# Side-chain chemistry at a nanobody interface with Soj

The site considered here on the Soj protein of Clostridioides poses a mixed chemical problem. A glycine-rich loop presents polar backbone groups, while a nearby helix displays aromatic and charged side chains together. A nanobody must offset the cost of stripping water from both surfaces. All structures and binding changes described here are computational predictions, not observations.

Target sequence: MKIISILSFKGGTGKTITSANMADILSVVHKKRVLLIDADKQGNLSQYFSKFEEKKGKGTAEMLLEDNANIHEYICKTENKNIDIITSNMYLYQADRMLFDSDRDKFSILKRLLEKVKNEYDFCIIDNAPSVDIVTINSLVASDEVIITVRADNFSLKGIKELLEQIENAKHVNKKIKFKGCIITHYQNNDVNNQFITLLQNICKVFETVIRLNKNVAESTFYQKTIMKYNKRCGATIDYKKLVNEYLNIE

Starting nanobody: EVQLVESGGGLVQPGGSLRLSCAASGRNSSFYLMGWFRQAPGQEREFVALIGDDGSHRDYSDSAKGRFTISRDNAKNTVYLQMNSLKPEDTGVYFCAATPEDDLSEFYWGQGTQVTVSS

A model of the two together, with the target as the first chain:
Amino acid sequence: MKIISILSFKGGTGKTITSANMADILSVVHKKRVLLIDADKQGNLSQYFSKFEEKKGKGTAEMLLEDNANIHEYICKTENKNIDIITSNMYLYQADRMLFDSDRDKFSILKRLLEKVKNEYDFCIIDNAPSVDIVTINSLVASDEVIITVRADNFSLKGIKELLEQIENAKHVNKKIKFKGCIITHYQNNDVNNQFITLLQNICKVFETVIRLNKNVAESTFYQKTIMKYNKRCGATIDYKKLVNEYLNIE
Amino acid sequence: EVQLVESGGGLVQPGGSLRLSCAASGRNSSFYLMGWFRQAPGQEREFVALIGDDGSHRDYSDSAKGRFTISRDNAKNTVYLQMNSLKPEDTGVYFCAATPEDDLSEFYWGQGTQVTVSS
Repeated sequence: MKIISILSFKGGTGKTITSANMADILSVVHKKRVLLIDADKQGNLSQYFSKFEEKKGKGTAEMLLEDNANIHEYICKTENKNIDIITSNMYLYQADRMLFDSDRDKFSILKRLLEKVKNEYDFCIIDNAPSVDIVTINSLVASDEVIITVRADNFSLKGIKELLEQIENAKHVNKKIKFKGCIITHYQNNDVNNQFITLLQNICKVFETVIRLNKNVAESTFYQKTIMKYNKRCGATIDYKKLVNEYLNIE
Repeated sequence: EVQLVESGGGLVQPGGSLRLSCAASGRNSSFYLMGWFRQAPGQEREFVALIGDDGSHRDYSDSAKGRFTISRDNAKNTVYLQMNSLKPEDTGVYFCAATPEDDLSEFYWGQGTQVTVSS
């Protein structure tokens, strides 16, 4: 099982859209078994595959907080038989503080849990909050690869540099972790976007495939559908299929 | 920072009407899609209605068609849901949702307003 963390330094970078659409294309086009983990308190990934529940449920927070948790009790089926999900809920708000006071191995909890299902899935995709907390550290310690989503109209590299430092720091505990690259989202072909991409390429690896700004993405989100399910022929579907092909060829 | 604030919920008898409002504020004064979802106790959050920025992209769930009407006032960044012929199964928390025009990948939720249809 290959474990992939999707990170961003702020909201609105297409992080959750990318997580959802990569999983759908890996499962539908490439016939892979995918486990999704919603590790963002906003619950946006859960909305694509399982409805966000405000009050309670068996989500990522409860799984990380339970002593000797059984990961299978937290895995939910989706309408896609090749995609399962561990959802987020309100308790993810508090998980960071409560894990601080937990047992001595609070950073490797997710890694140990994912070992129990390593033969059941081909990929695990973790949709992380745009913060660096104990939950995010659990994701990095468990992960084989890290992908950062970045808007093409971004004006600062500071947040991306901070994430790159956290990935480097995670190598002290997880020697297998690799930064796979940045994915450019909200792309429009103009000088501002292209100058930012050039600046970003000077500091880290960037995927060749860009995700263009596309109104079908907003529409698909409202219908709680992946872009391929919503409109299999639109530019964003083409872009995400190309992205997954590039990802599978970059090892 | 985008904030969505719902109002107009309450207790109503079966066959009654309510009008929900959702005002959007924050860094972006323009929204592409605005709409409504609902969540009954113990159920998943479900789509109710949406409306595009020019009113041409308008859609309803099967349970809402013919009874609910969505509208918007772009000058006020406000979306409305007129709910008529209300039934007990319409009971739930109604959430406003919006996508900003300049950030089509971002999906914002309101805090919700309670609608209770009971005799």

Numbering is sequential along each chain, rather than following an antibody scheme. Swaps always refer to the nanobody, and each round modifies the parent sequence, the best design up to that point.

## 1. Round 1: p.Asp102Glu + p.Glu106Gly

In CDR3, the backbone of Asp102 hydrogen-bonds to target Arg151, and Glu106 bonds to the backbone of target Gly12. The predicted effect of p.Asp102Glu + p.Glu106Gly is probably a wash, and the parent sequence stays. Glu102 keeps the backbone bond, whereas Gly106 has no lasting contact. The Gly12 bond appears dispensable, unless the swaps offset each other.

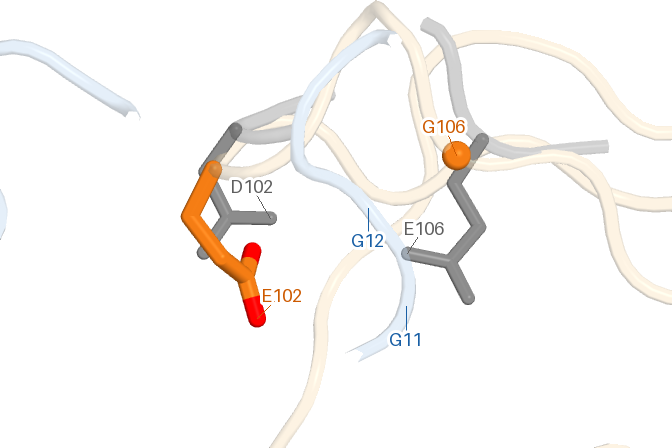
The p.Asp102Glu + p.Glu106Gly swaps near target Gly11 and Gly12, with old side chains in gray, new ones in orange and target residues in blue. In every panel, a dashed line is a polar contact in that particular model; the discussion ignores those that don't recur across predictions.

## 2. Round 2: p.Leu33Trp

Leu33 of CDR1 rests against Ala218, Glu219 and Phe222 of the target helix. Its replacement by tryptophan is a large predicted loss for binding and is discarded. No reliable complex emerges, plausibly because the indole ring is too bulky for this space.

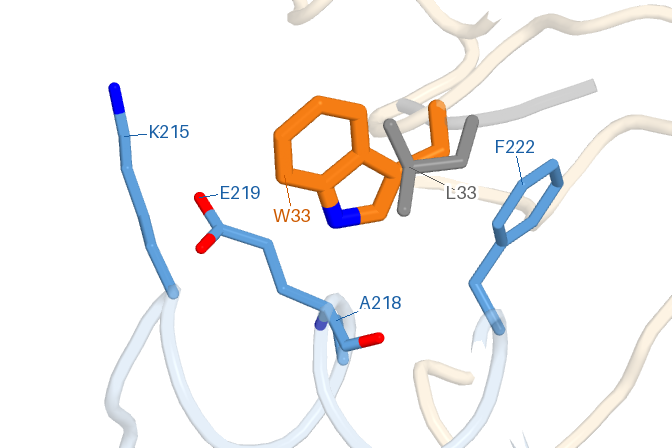
The p.Leu33Trp swap beside target Lys215, Ala218, Glu219 and Phe222.

## 3. Round 3: p.Tyr32Trp + p.Gly35Leu

In CDR1, Tyr32 lies against target Lys215, Ala218 and Glu219, hydrogen-bonding to the last, while Gly35 grazes target Phe222. Predicted binding after both swaps is much weaker, so neither is kept. The variant has no dependable placement. Both swaps add volume, and either could cause crowding.

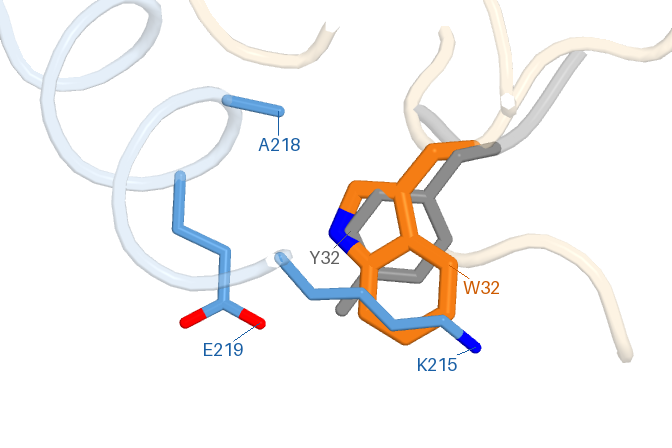
The p.Tyr32Trp swap, superimposed on the earlier design's pose, with target Lys215, Ala218 and Glu219.

## 4. Round 4: p.Tyr32Phe

This swap removes only the hydroxyl of Tyr32, the residue bonded to target Glu219. In the variant, the modelled association is far weaker than in the parent sequence, which is retained. The binding geometry is again uncertain. Since phenylalanine preserves the ring, the hydroxyl seems important in this background.

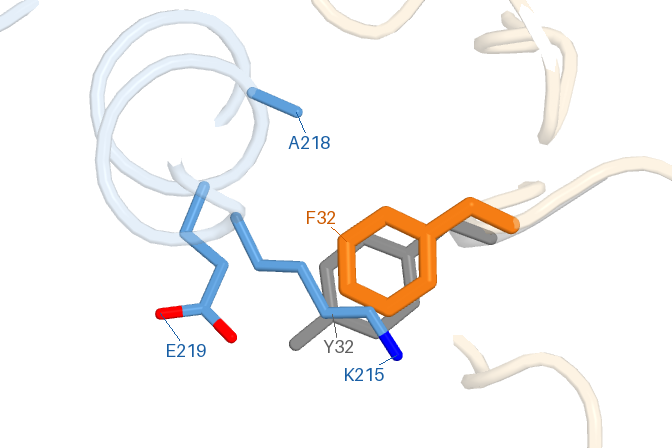
The p.Tyr32Phe swap with target Lys215, Ala218 and Glu219.

## 5. Round 5: p.Phe107Leu

Phe107 of CDR3 contacts target Thr221 and Phe222. The p.Phe107Leu variant is predicted to be a stronger binder and becomes the parent sequence. Leu107 retains only Phe222, and framework Phe37 loses target Gln224. The contacts alone do not explain the gain, although a smaller hydrophobic group may fit more comfortably.

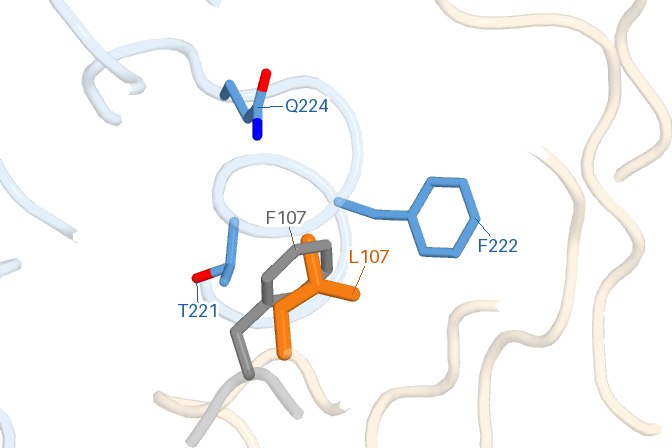
The p.Phe107Leu swap with target Thr221, Phe222 and Gln224.

## 6. Round 6: p.Glu106Lys

Glu106 still bonds to the backbone of target Gly12. Reversing its charge seems to diminish computed affinity, and the swap is set aside. Lys106 only brushes target Thr221, while nanobody Ser105 gains target Ile17. Because glycine also forfeited the Gly12 bond without evident cost in round 1, the positive charge may be the liability here.

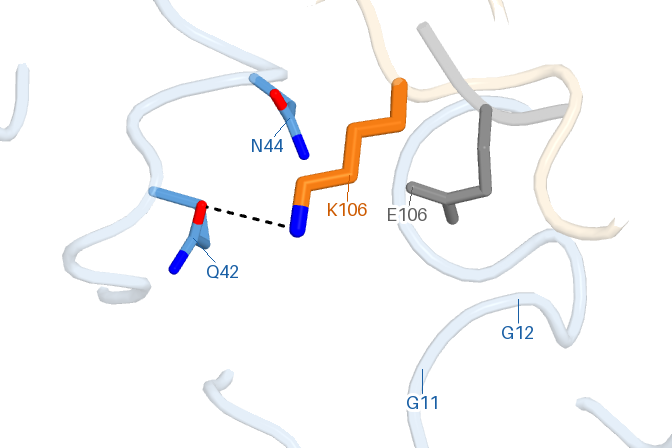
The p.Glu106Lys swap with target Gly11, Gly12, Gln42 and Asn44.

## 7. Round 7: p.Leu33Val

In the current parent sequence, Leu33 touches target Glu219 and Phe222. The prediction for p.Leu33Val is a probable impairment, so leucine remains. Val33 keeps those partners and adds target Ala218, but the backbone bond from nanobody Asp102 to target Arg151 disappears. Any cost may therefore be indirect, since local contacts offer no explanation.

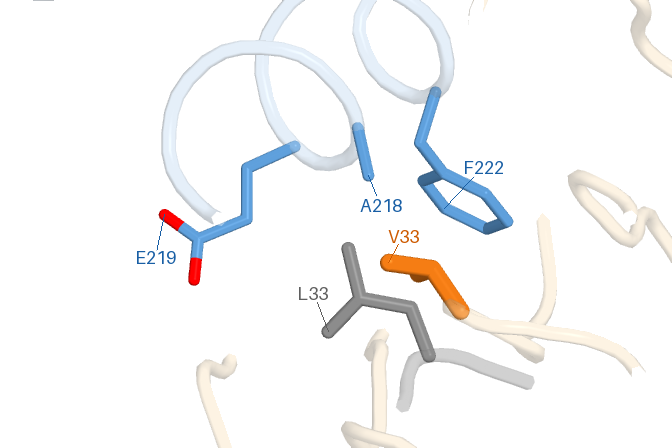
The p.Leu33Val swap with target Ala218, Glu219 and Phe222.

## 8. Round 8: p.Leu104Tyr + p.Ser105Asp + p.Glu106Lys

Within CDR3, Leu104 contacts target Leu213, Asn214, Lys215 and Ala218, with a main-chain bond to Ala218. Ser105 skims the target's glycine-rich loop, and Glu106 bonds to its Gly12. The combination is a predicted gain for binding, and all three swaps enter the parent sequence.

Tyr104 lies against target Leu213, Val217 and Ala218, its backbone bonding to target Thr221. Asp105 hydrogen-bonds to the backbone of target Lys15, Thr16 and Ile17. Lys106 makes only glancing contacts, and nanobody Asp103 loses its salt bridge to target Arg151. Backbone amides at the start of a helix suit an anion, making Asp105 a plausible contributor, although this round cannot apportion credit.

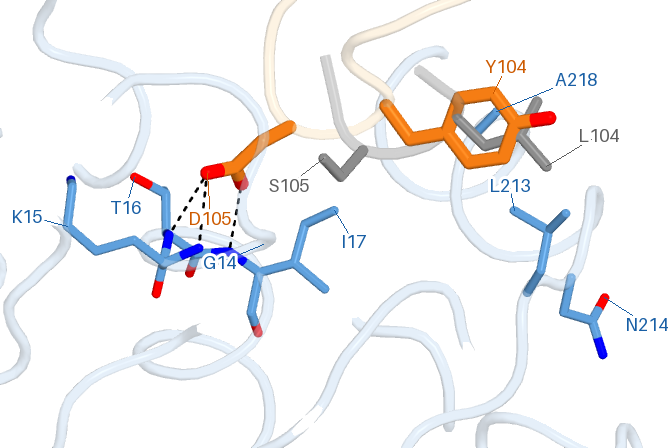
The p.Leu104Tyr + p.Ser105Asp swaps with target Gly14 to Ile17, Leu213, Asn214 and Ala218.

## 9. Round 9: p.Asp105Leu

Asp105 sits against target Gly14, Thr16 and Ile17, bonded to the backbone there. Modelled binding after p.Asp105Leu is much weaker, and aspartate is kept. Leu105 touches target Gly12, Thr13, Gly14, Ile17 and His186 but loses the hydrogen bonds, and the returning salt bridge between nanobody Asp103 and target Arg151 does not compensate. Leucine probably covers backbone amides without satisfying them.

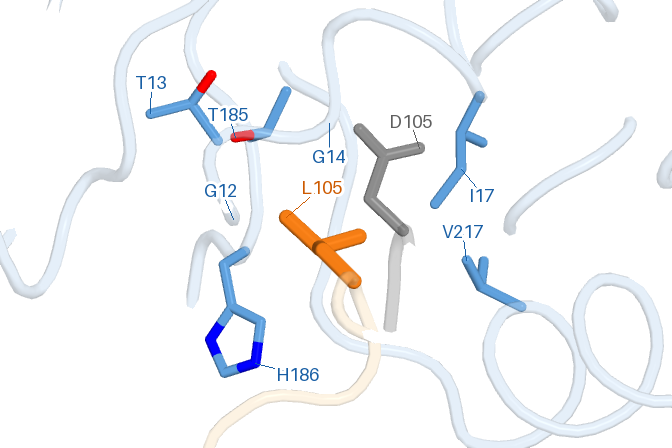
The p.Asp105Leu swap with target Gly12 to Gly14, Ile17, Thr185, His186 and Val217.

## 10. Round 10: p.Asp59Phe + p.Tyr104Val + p.Lys106Tyr

Asp59 of CDR2 hydrogen-bonds to target Tyr223, Tyr104 lies along target Leu213, Val217 and Ala218, and Lys106 grazes target Gln42 and Thr221. In this variant, the predicted association is far weaker than in the parent sequence, which stands. No trustworthy arrangement is found. Removing the Asp59 carboxylate or the Tyr104 ring could be responsible, but no swap is isolated.

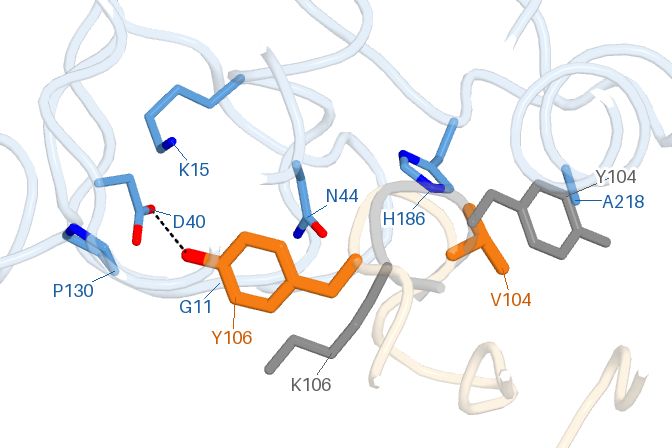
The p.Tyr104Val + p.Lys106Tyr swaps with target residues including Gly11, Lys15, Asn44, His186 and Ala218.

## 11. Round 11: p.Thr99Tyr

Thr99 of CDR3 rests on target Ala218. The tyrosine variant is expected to be a much weaker binder and is not adopted. Its position on the target cannot be established, and the likeliest inference is that an aromatic ring has no room against the helix.

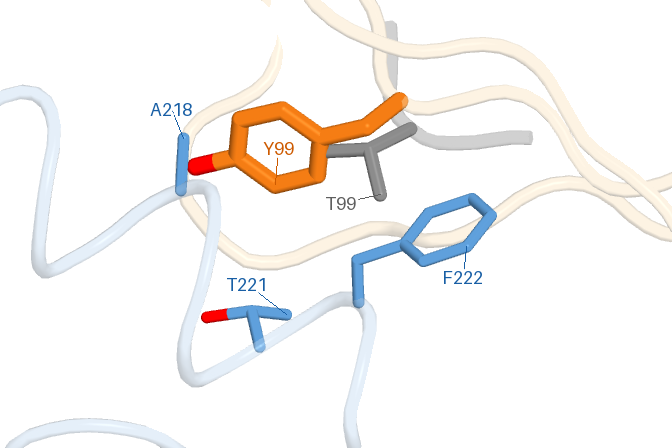
The p.Thr99Tyr swap with target Ala218, Thr221 and Phe222.

## 12. Round 12: p.Leu107Glu

Leu107 now contacts target Phe222 and Gln224. Glutamate here seems to diminish predicted affinity sharply, so leucine stays. Glu107 scarcely reaches target Thr221 and Phe222. A carboxylate is costly to dehydrate and probably cannot supply the nonpolar contact that leucine and phenylalanine offer.

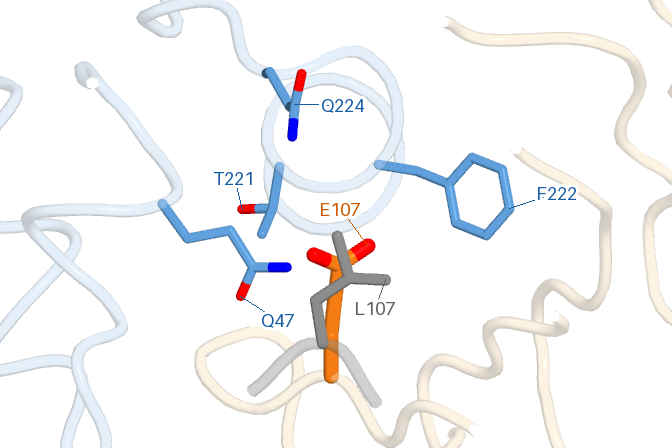
The p.Leu107Glu swap with target Gln47, Thr221, Phe222 and Gln224.

## 13. Round 13: p.Thr99Val

This swap exchanges the hydroxyl of Thr99, which adjoins target Ala218, for a methyl group. The computed result is a probable improvement, and Val99 joins the parent sequence. It contacts target Ala218, Thr221 and Phe222, suggesting that the space suits a compact nonpolar group. Nanobody Tyr32 loses its bond to target Glu219, so that particular bond cannot be essential throughout.

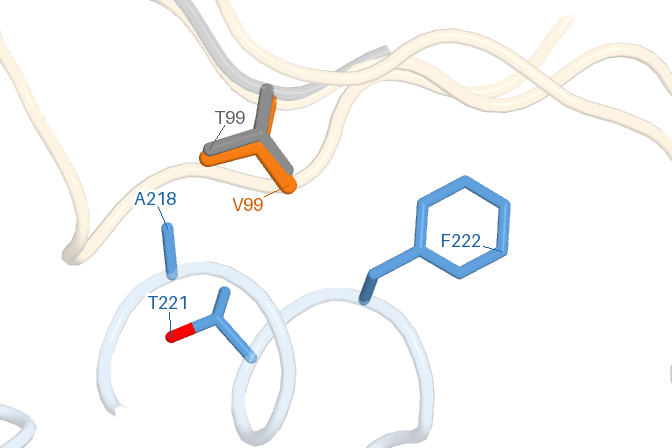
The p.Thr99Val swap with target Ala218, Thr221 and Phe222.

## 14. Round 14: p.Leu33Arg + p.Ala97Arg

Leu33 touches target Ala218, Glu219 and Phe222, and Ala97 of CDR3 also meets Phe222. The paired swap is a large modelled loss for binding and is dropped. Arg33 forms a salt bridge with Glu219, and Arg97 bonds to the backbone of target Thr221 and Phe222. However, Arg33 gives up Ala218 and Phe222, and nanobody Leu107 loses Phe222 and target Gln224. The new polar bonds apparently fail to repay the disrupted hydrophobic packing.

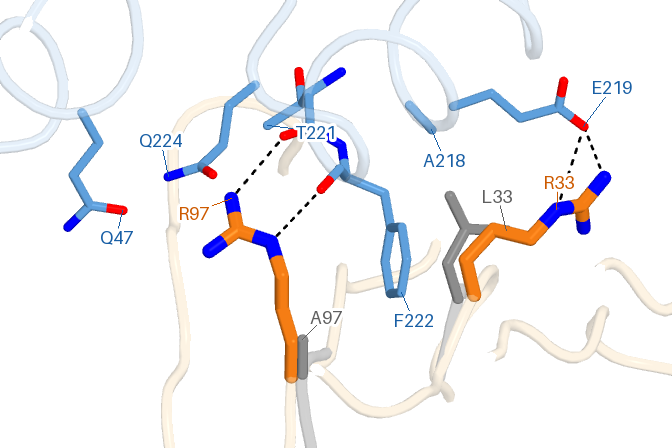
The p.Leu33Arg + p.Ala97Arg swaps with target Gln47, Ala218, Glu219, Thr221, Phe222 and Gln224.

## 15. Round 15: p.Ala97Trp + p.Asp103Glu + p.Lys106Glu

Ala97 adjoins target Phe222, Asp103 touches target Gly12, and Lys106 now hydrogen-bonds to target Gln42. Predicted binding after these swaps is much weaker, leaving the parent sequence unchanged. No credible complex results. Crowding by Trp97 is a reasonable suspicion, though the other swaps cannot be excluded.

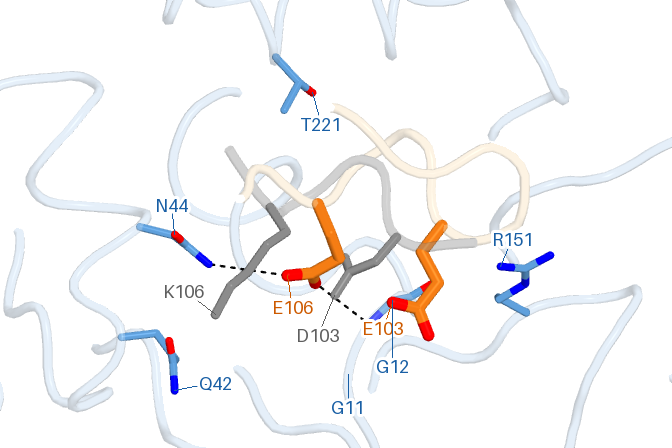
The p.Asp103Glu + p.Lys106Glu swaps with target Gly11, Gly12, Gln42, Asn44, Arg151 and Thr221.

## 16. Round 16: p.Leu33Val + p.His57Arg

Leu33 contacts target Ala218, Glu219 and Phe222, while His57 of CDR2 only grazes Glu219. In this variant, the predicted association is stronger than in the parent sequence, and both swaps are kept. Val33 preserves leucine's partners, and Arg57 forms a salt bridge with Glu219 and a hydrogen bond to target Tyr230. Elsewhere, nanobody Asp53 pairs with target Lys215, and nanobody Tyr32 bonds to target His186. Valine alone was unfavorable in round 7, which points toward Arg57, but the changed background leaves this unproven.

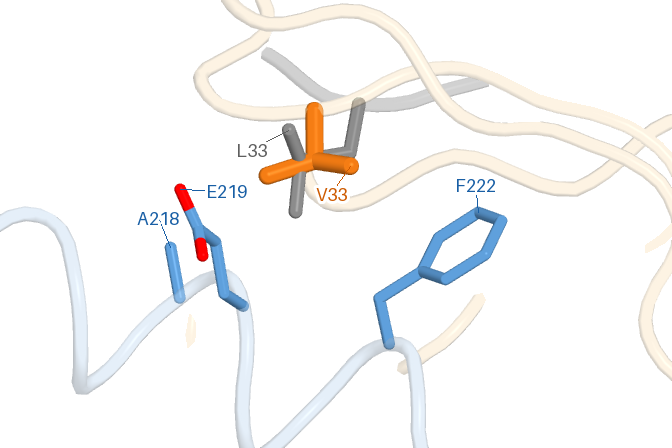
The p.Leu33Val swap with target Ala218, Glu219 and Phe222.

## What the target wants from a binder

The best design carries p.Leu33Val + p.His57Arg + p.Thr99Val + p.Leu104Tyr + p.Ser105Asp + p.Glu106Lys + p.Phe107Leu. It is predicted to bind far better than the starting nanobody, with a confidently modelled interface.

Final sequence: EVQLVESGGGLVQPGGSLRLSCAASGRNSSFYVMGWFRQAPGQEREFVALIGDDGSRRDYSDSAKGRFTISRDNAKNTVYLQMNSLKPEDTGVYFCAAVPEDDYDKLYWGQGTQVTVSS

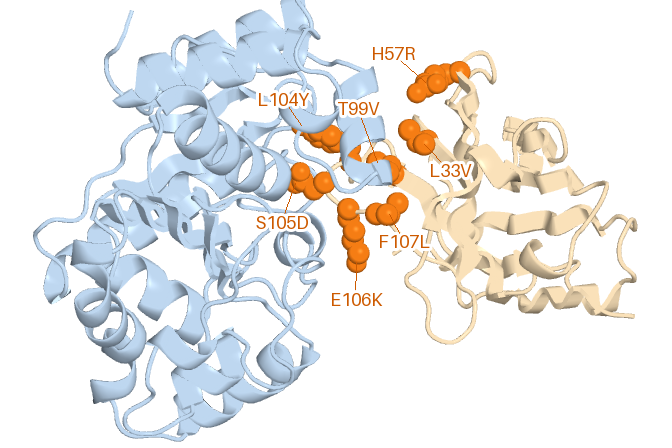
The final complex, with the target in pale blue, the nanobody in pale orange and side chains that differ from the start as orange spheres.

The predictions favor a close hydrophobic fit around target Phe222, with modest aliphatic side chains at nanobody positions 33, 97, 99 and 107, supported by Phe37, Phe47 and Leu50. At the glycine-rich loop, they favor a backbone-binding aspartate at nanobody position 105. The neighboring Tyr104 ends up spanning that loop and target His186 and Val217, although its contribution is never isolated.

Around this core, the favored design keeps tyrosine at nanobody position 32 and supplies complementary polar partners: Arg57 for target Glu219, Asp53 for target Lys215 and Asp59 for target Tyr223. The predictions argue against bulky or charged groups in the Phe222 cluster, removal of the Tyr32 hydroxyl, and a hydrophobic side chain against the loop's backbone amides.